# Designing a minibinder against ZapA

A tyrosine on a helix, flanked by isoleucines and a glutamate, marks the binding site modelled on ZapA, a cell division protein from Pseudomonadota. The effects and structures described here all came from computation, and none was checked by experiment.

Target sequence: MSNTSLGAELQQLSYSLEILIIKEPDIDRKEQLREKLQKVLNIIRELVDANVLAATQEYTKARESVEQVNAKILVAIQDLAKVAETINNVSKALDILEKLLKAAKP

Starting binder: SEESAEKFLKELLKEFKKEHGLDENEEKAFKNLVELFEEAVRAEDIDDQLDFLEALSDSVFDSLDEALSEVLAQFFLALLEYIGDNFTFDFFAD

In silico complex, binder last:
Amino acid sequence: MSNTSLGAELQQLSYSLEILIIKEPDIDRKEQLREKLQKVLNIIRELVDANVLAATQEYTKARESVEQVNAKILVAIQDLAKVAETINNVSKALDILEKLLKAAKP
Amino acid sequence: SEESAEKFLKELLKEFKKEHGLDENEEKAFKNLVELFEEAVRAEDIDDQLDFLEALSDSVFDSLDEALSEVLAQFFLALLEYIGDNFTFDFFAD
Repeated sequence: MSNTSLGAELQQLSYSLEILIIKEPDIDRKEQLREKLQKVLNIIRELVDANVLAATQEYTKARESVEQVNAKILVAIQDLAKVAETINNVSKALDILEKLLKAAKP
Repeated sequence: SEESAEKFLKELLKEFKKEHGLDENEEKAFKNLVELFEEAVRAEDIDDQLDFLEALSDSVFDSLDEALSEVLAQFFLALLEYIGDNFTFDFFAD
């Protein structure tokens, strides 16, 4: 979608991870994907609670990072050999989201 | 948006039960997912939406211990496809 908000990108990430969890036949990767999804859902709750609504450098970097991961997940949905790389990319986006959350806390 | 989503899910579950048969655990899992989905759509509450997504992943993972995992996967994918095609949840306001 052409929507560029962080919220829309995080929604997309959550849905894409659910699709990968369902399609991934390897139970270890399936468990790793589930762990990442849980972390994504938890950080969404924390970012909402922190009222992260302002456009800041941290917000922009987080949105761009999640946007890049979403583009790669779409490829991984079509080619499951790329799931392990995708898991690593999600972890990097989570690190950037944590920085955004830290910046939003008073 | 809303009533049609609830009808879709209930009819999907009904068709699935008729075509494949469900044991007691599978039927309970599907009913729980339908209820969570209905809450997420109707309440427009972000916590309910996140609870649904979390419950969905839990149900997928728990179902892998069963011989019916491919059939359940088709059901789970139909749920996600319907949500993705019909609803957008905005976690943050502008």

The 94-residue binder met the target with helix 3, helix 4 and the following loop. That tyrosine, Y15, touched binder L53 and I83, while target R45 paired with three acidic side chains. Each step altered the best design so far, called the template, and was compared with it.

## Step 1: S57D

S57D was predicted to be tolerated, and the template stayed. In helix 3, serine had made a backbone hydrogen bond with target E18. Aspartate brought a like charge near E18 but formed a salt bridge with target R34, and the two effects may have cancelled.

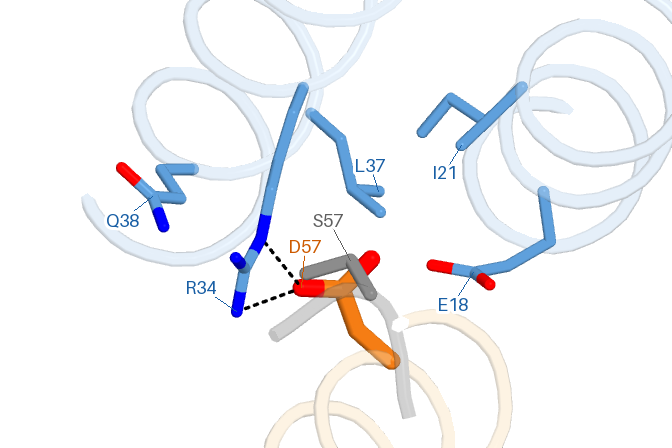
S57D near target E18 and R34, with the old side chain gray, the new one orange and target residues blue. The close-ups each come from a single predicted structure, whose polar contacts are dashed; the description keeps to bonds found in a majority of the models.

## Step 2: F89M and F91I

The loop changes F89M and F91I scored level with the template and were not kept. Methionine preserved the packing and backbone hydrogen bond with target Q11. Isoleucine, still hydrophobic, retained target G7 and I44 and exchanged L10 and Q11 for V48.

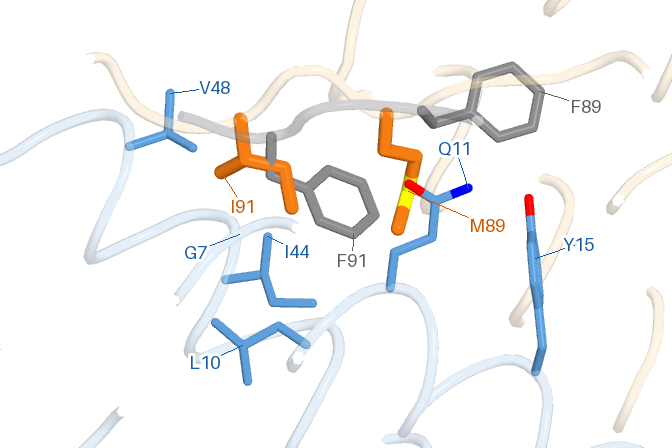
F89M and F91I beside target G7, Q11, I44 and V48.

## Step 3: L77I

L77I made no appreciable predicted difference and was set aside. Both isomers packed against target I22 from helix 4, so the branching of the side chain seemed unimportant.

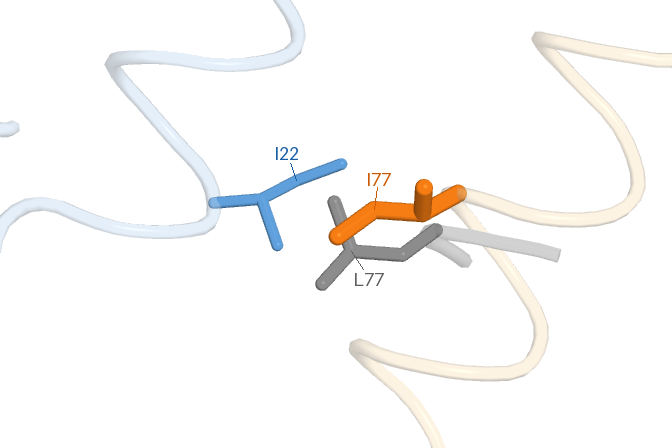
L77I next to target I22.

## Step 4: F92L

F92L was predicted to improve binding greatly and became the template. In the loop, phenylalanine had lain against target L6, G7, L10, L47 and V48. Leucine kept L6, L47 and V48 and added backbone hydrogen bonds with target G7 and Y59. The smaller side chain probably let the main chain settle closer.

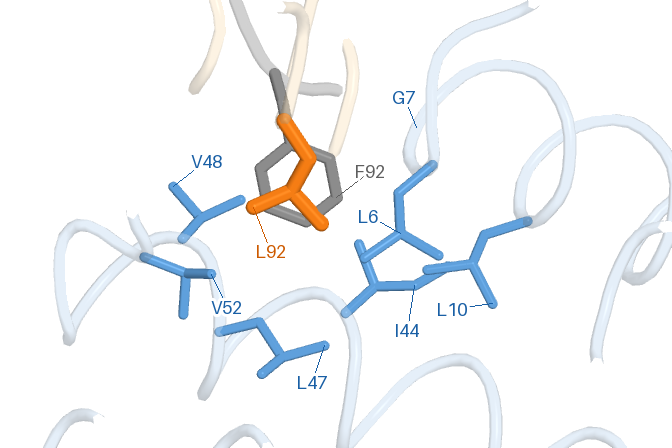
F92L among target L6, G7, L10, L47 and V48.

## Step 5: S57D

On the new template, S57D was predicted to be severely damaging and was rejected. Serine had only grazed target E18, L37 and L41. Aspartate packed against L37 and again approached E18, this time without a bridge to R34, which may have left the repulsion uncompensated.

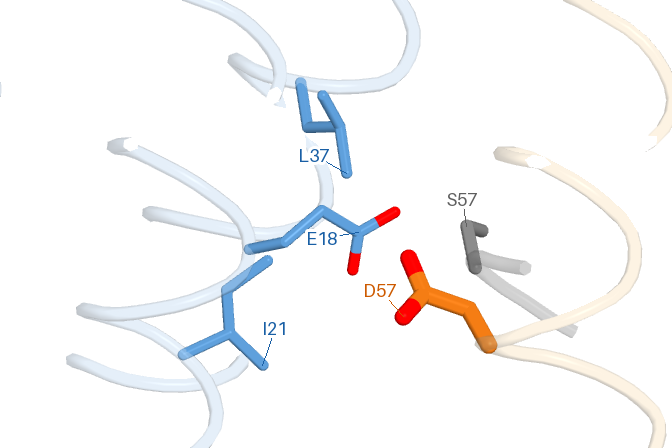
S57D near target E18 and L37, with the old binder laid onto the new pose.

## Step 6: F61W

F61W outperformed the template in silico and was carried forward. From helix 3, phenylalanine had touched target R34 and L37, whereas tryptophan spanned I21, K30, E31 and R34. Its broader ring plausibly covered more of the nonpolar stems of these charged residues.

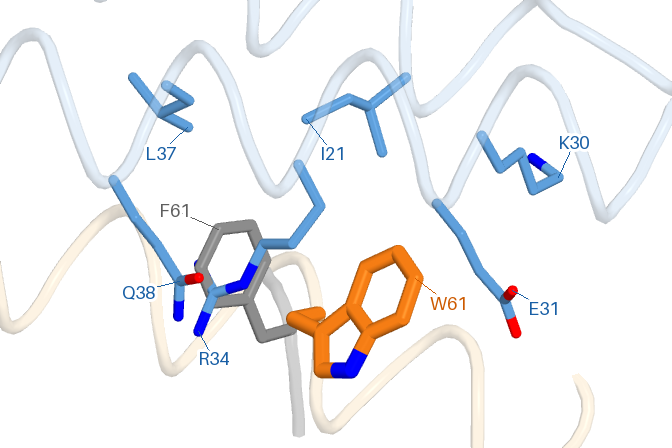
F61W with target I21, K30, E31, R34 and L37.

## Step 7: E54L

E54L was expected to hurt and was discarded. Leucine maintained the contact from helix 3 to target L41 but could not replace glutamate's salt bridge with R45, the likely source of the penalty.

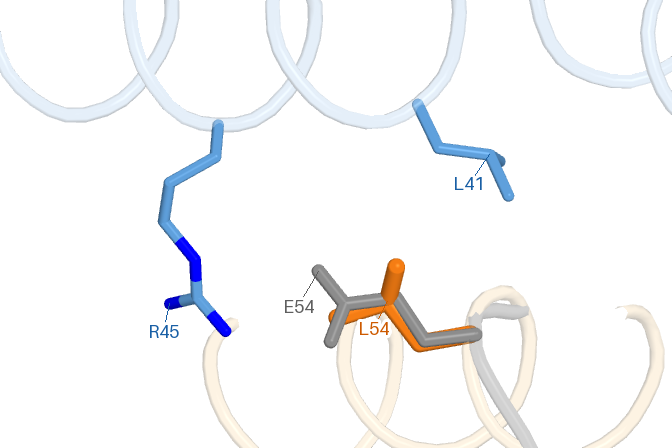
E54L beside target L41 and R45.

## Step 8: D47H

D47H scored about the same as the template, which remained in place. This helix 3 position traded a salt bridge with target R45 for a hydrogen bond to D49. The partners of R45 were apparently not all equally necessary.

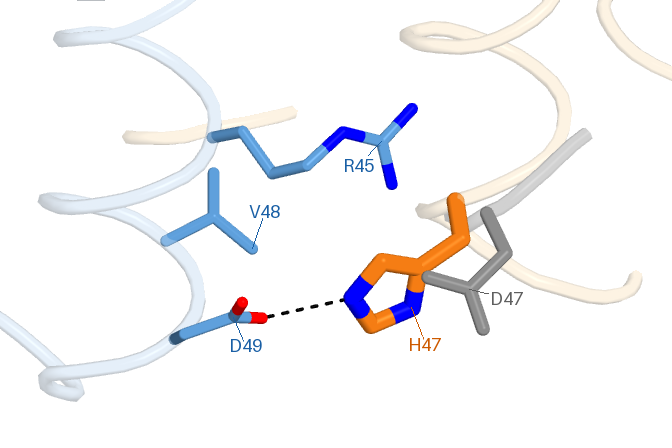
D47H near target R45 and D49.

## Step 9: T88L

T88L was predicted to be neutral and was not adopted. In the loop, threonine had touched target A8, and leucine also reached Q11 and Y15. The extra contact brought no evident benefit.

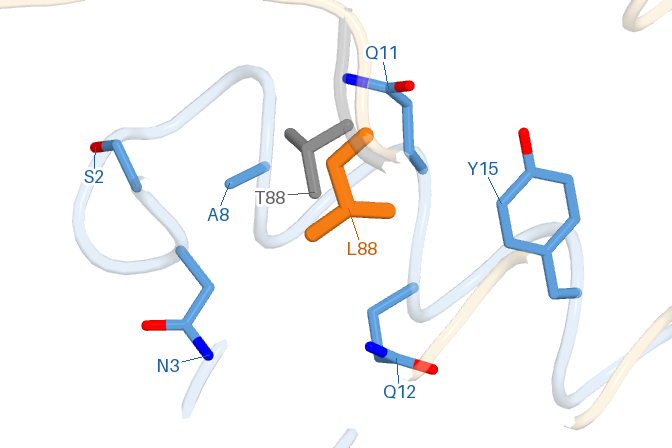
T88L with target A8, Q11 and Y15.

## Step 10: F52Y

F52Y was expected neither to help nor to hurt, so the template stood. Either ring in helix 3 only brushed target Y15, which probably left the added hydroxyl little to do.

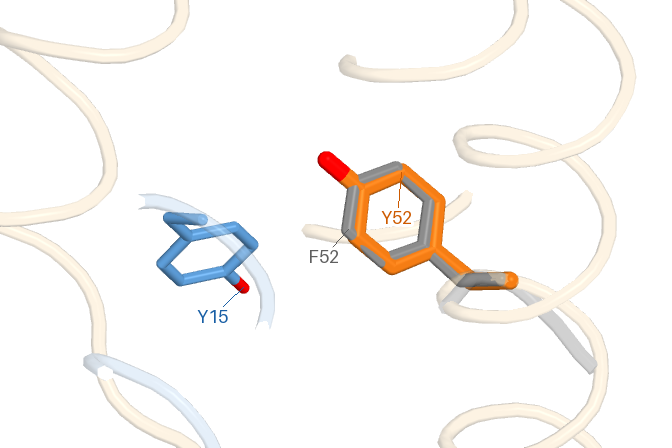
F52Y near target Y15.

## Step 11: D47H and L80W

Together, D47H and L80W were predicted to be advantageous, and both entered the template. Histidine gave up the bridge to target R45 and made only glancing contact. In helix 4, leucine had packed on target Y15, E18 and I19; tryptophan covered Q12, Y15, S16, I19 and L74. Because D47H alone had been neutral on the same template, the large ring was the likelier source of the gain.

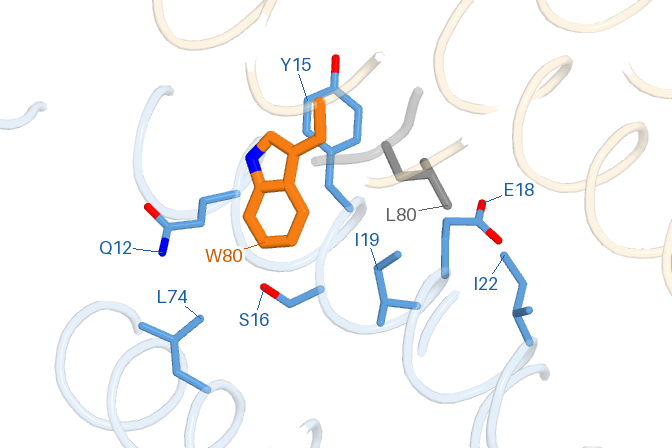
L80W against target Q12, Y15, S16, I19 and L74.

## Step 12: L56M and A93L

The combination of L56M and A93L scored below the template and was dropped. In helix 3, methionine lost leucine's packing on target Y15 and scarcely reached E18. Loop position 93 stayed on the fringe of target S5, A54 and Y59. The lost packing may have mattered, but neither change was tested alone.

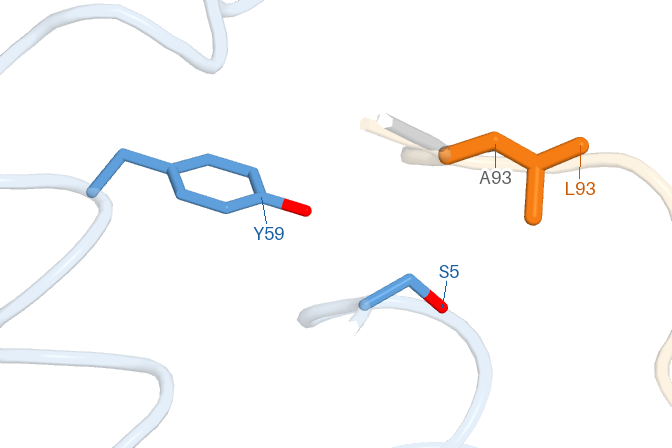
A93L near target S5 and Y59.

## Step 13: L50Q and D51N

L50Q with D51N was predicted to impair binding severely, and neither was retained. In helix 3, glutamine still lay against target R45 but touched I44 in place of V48, while asparagine lost the salt bridge to R45. Either the polar group on a hydrophobic patch or the missing charge could have been responsible.

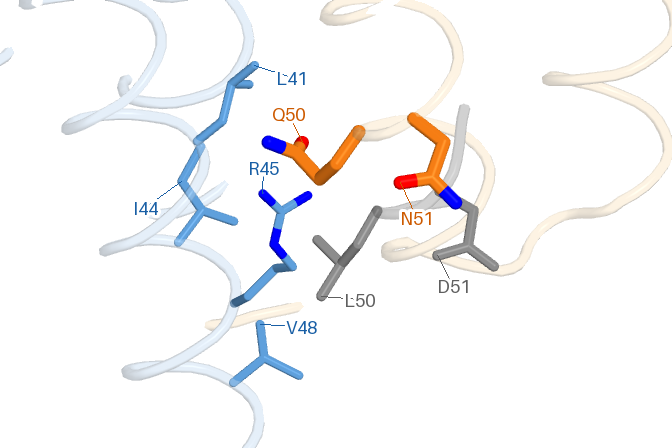
L50Q and D51N facing target I44, R45 and V48.

## Step 14: S69L

S69L was predicted to be tolerated but was not taken up. Serine in helix 4 had packed against target I22, whereas leucine only skimmed I22 and K30, so greater bulk gave no closer fit.

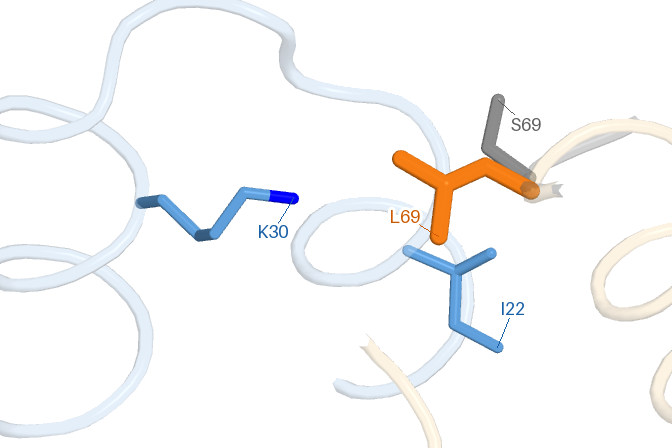
S69L beside target I22 and K30.

## Step 15: F91T

F91T badly underperformed the template in silico and was rejected. Phenylalanine in the loop had rested on target G7, Q11, I44 and V48; threonine hardly touched the target. The pose shifted, and binder L53 lost target Y15 and L41. Since isoleucine had been tolerated in step 2, the position seemed to need hydrophobic bulk more than an aromatic ring.

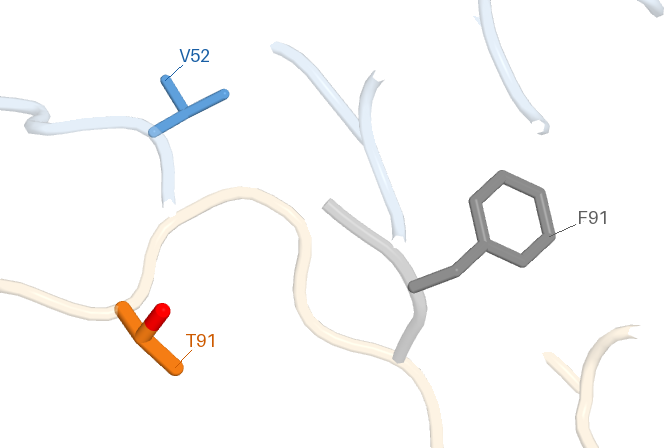
F91T near target V52, with the old binder laid onto the new pose.

## Step 16: I46L and D58T

Pairing I46L with D58T in helix 3 was expected to hurt substantially, and the template was unchanged. Leucine kept the contact with target V48, but threonine lost the salt bridge to R34 and found no lasting partner. Binder S57 also lost a hydrogen bond to R34. Disruption around this arginine was a plausible cause, although I46L could not be ruled out.

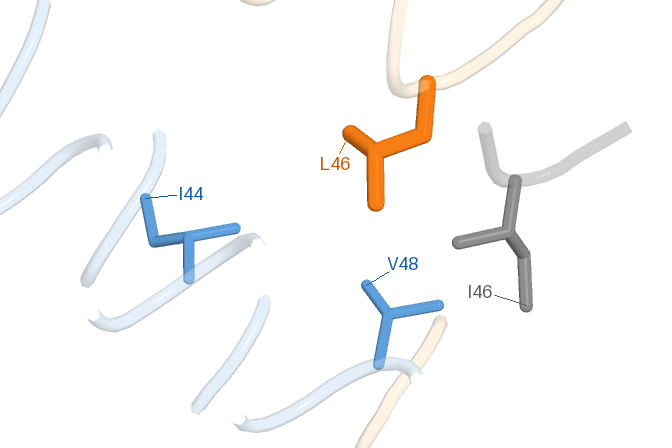
I46L beside target I44 and V48.

## Step 17: F76M and I83V

F76M and I83V in helix 4 scored on a par with the template and were not kept. Valine still touched target Y15, while methionine retained I22 but gave up Y15, E18 and I19. The contacts did not explain why that loss cost so little.

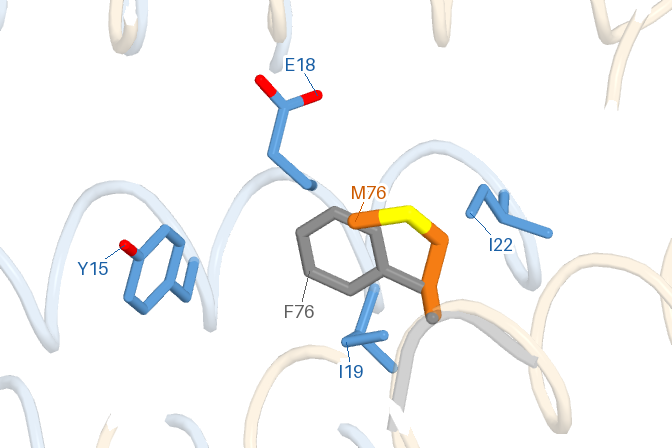
F76M with target Y15, E18, I19 and I22.

## Step 18: L50V and L92F

L50V combined with L92F was predicted to be damaging and was discarded. Valine in helix 3 kept target R45 and V48 and added I44. Restoring phenylalanine to the loop removed the backbone hydrogen bonds with target G7 and Y59. This agreed with step 4, though valine may have contributed too.

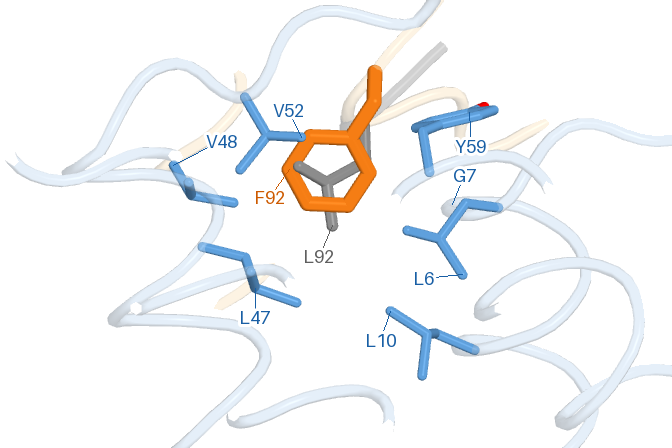
L92F among target L6, G7, L47, V48 and Y59.

## The resulting design

The best design was that of step 11, carrying D47H, F61W, L80W and F92L. It scored far above the start, and its interface was predicted with confidence.

Final binder: SEESAEKFLKELLKEFKKEHGLDENEEKAFKNLVELFEEAVRAEDIHDQLDFLEALSDSVWDSLDEALSEVLAQFFLALWEYIGDNFTFDFLAD

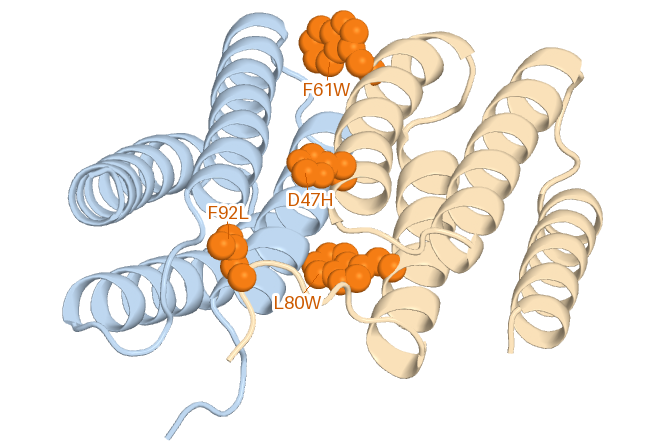
The final complex, with the target pale blue, the binder pale orange and side chains that differ from the start as orange spheres.

## What ZapA asks of a binder

The predictions favored hydrophobic side chains sized to their sites. In the binder loop, position 91 called for a substantial nonpolar residue against target G7, I44 and V48, and position 92 for leucine, which accompanied backbone bonds to G7 and Y59. Tryptophan suited binder position 61, over target I21, K30 and R34, and probably position 80, over Y15 and I19. Leucines at binder positions 50 and 56 appeared worth keeping, on evidence from paired changes only.

The models also favored acidic partners for the target's arginines: binder E54 for R45 and, less certainly, D51 for R45 and D58 for R34. Binder D47 was dispensable. The changes to avoid were an acid at position 57 beside target E18 without a compensating salt bridge, a small polar residue at 91, and loss of the charge at 54. Extra bulk at binder positions 52, 69 and 88 offered no predicted advantage.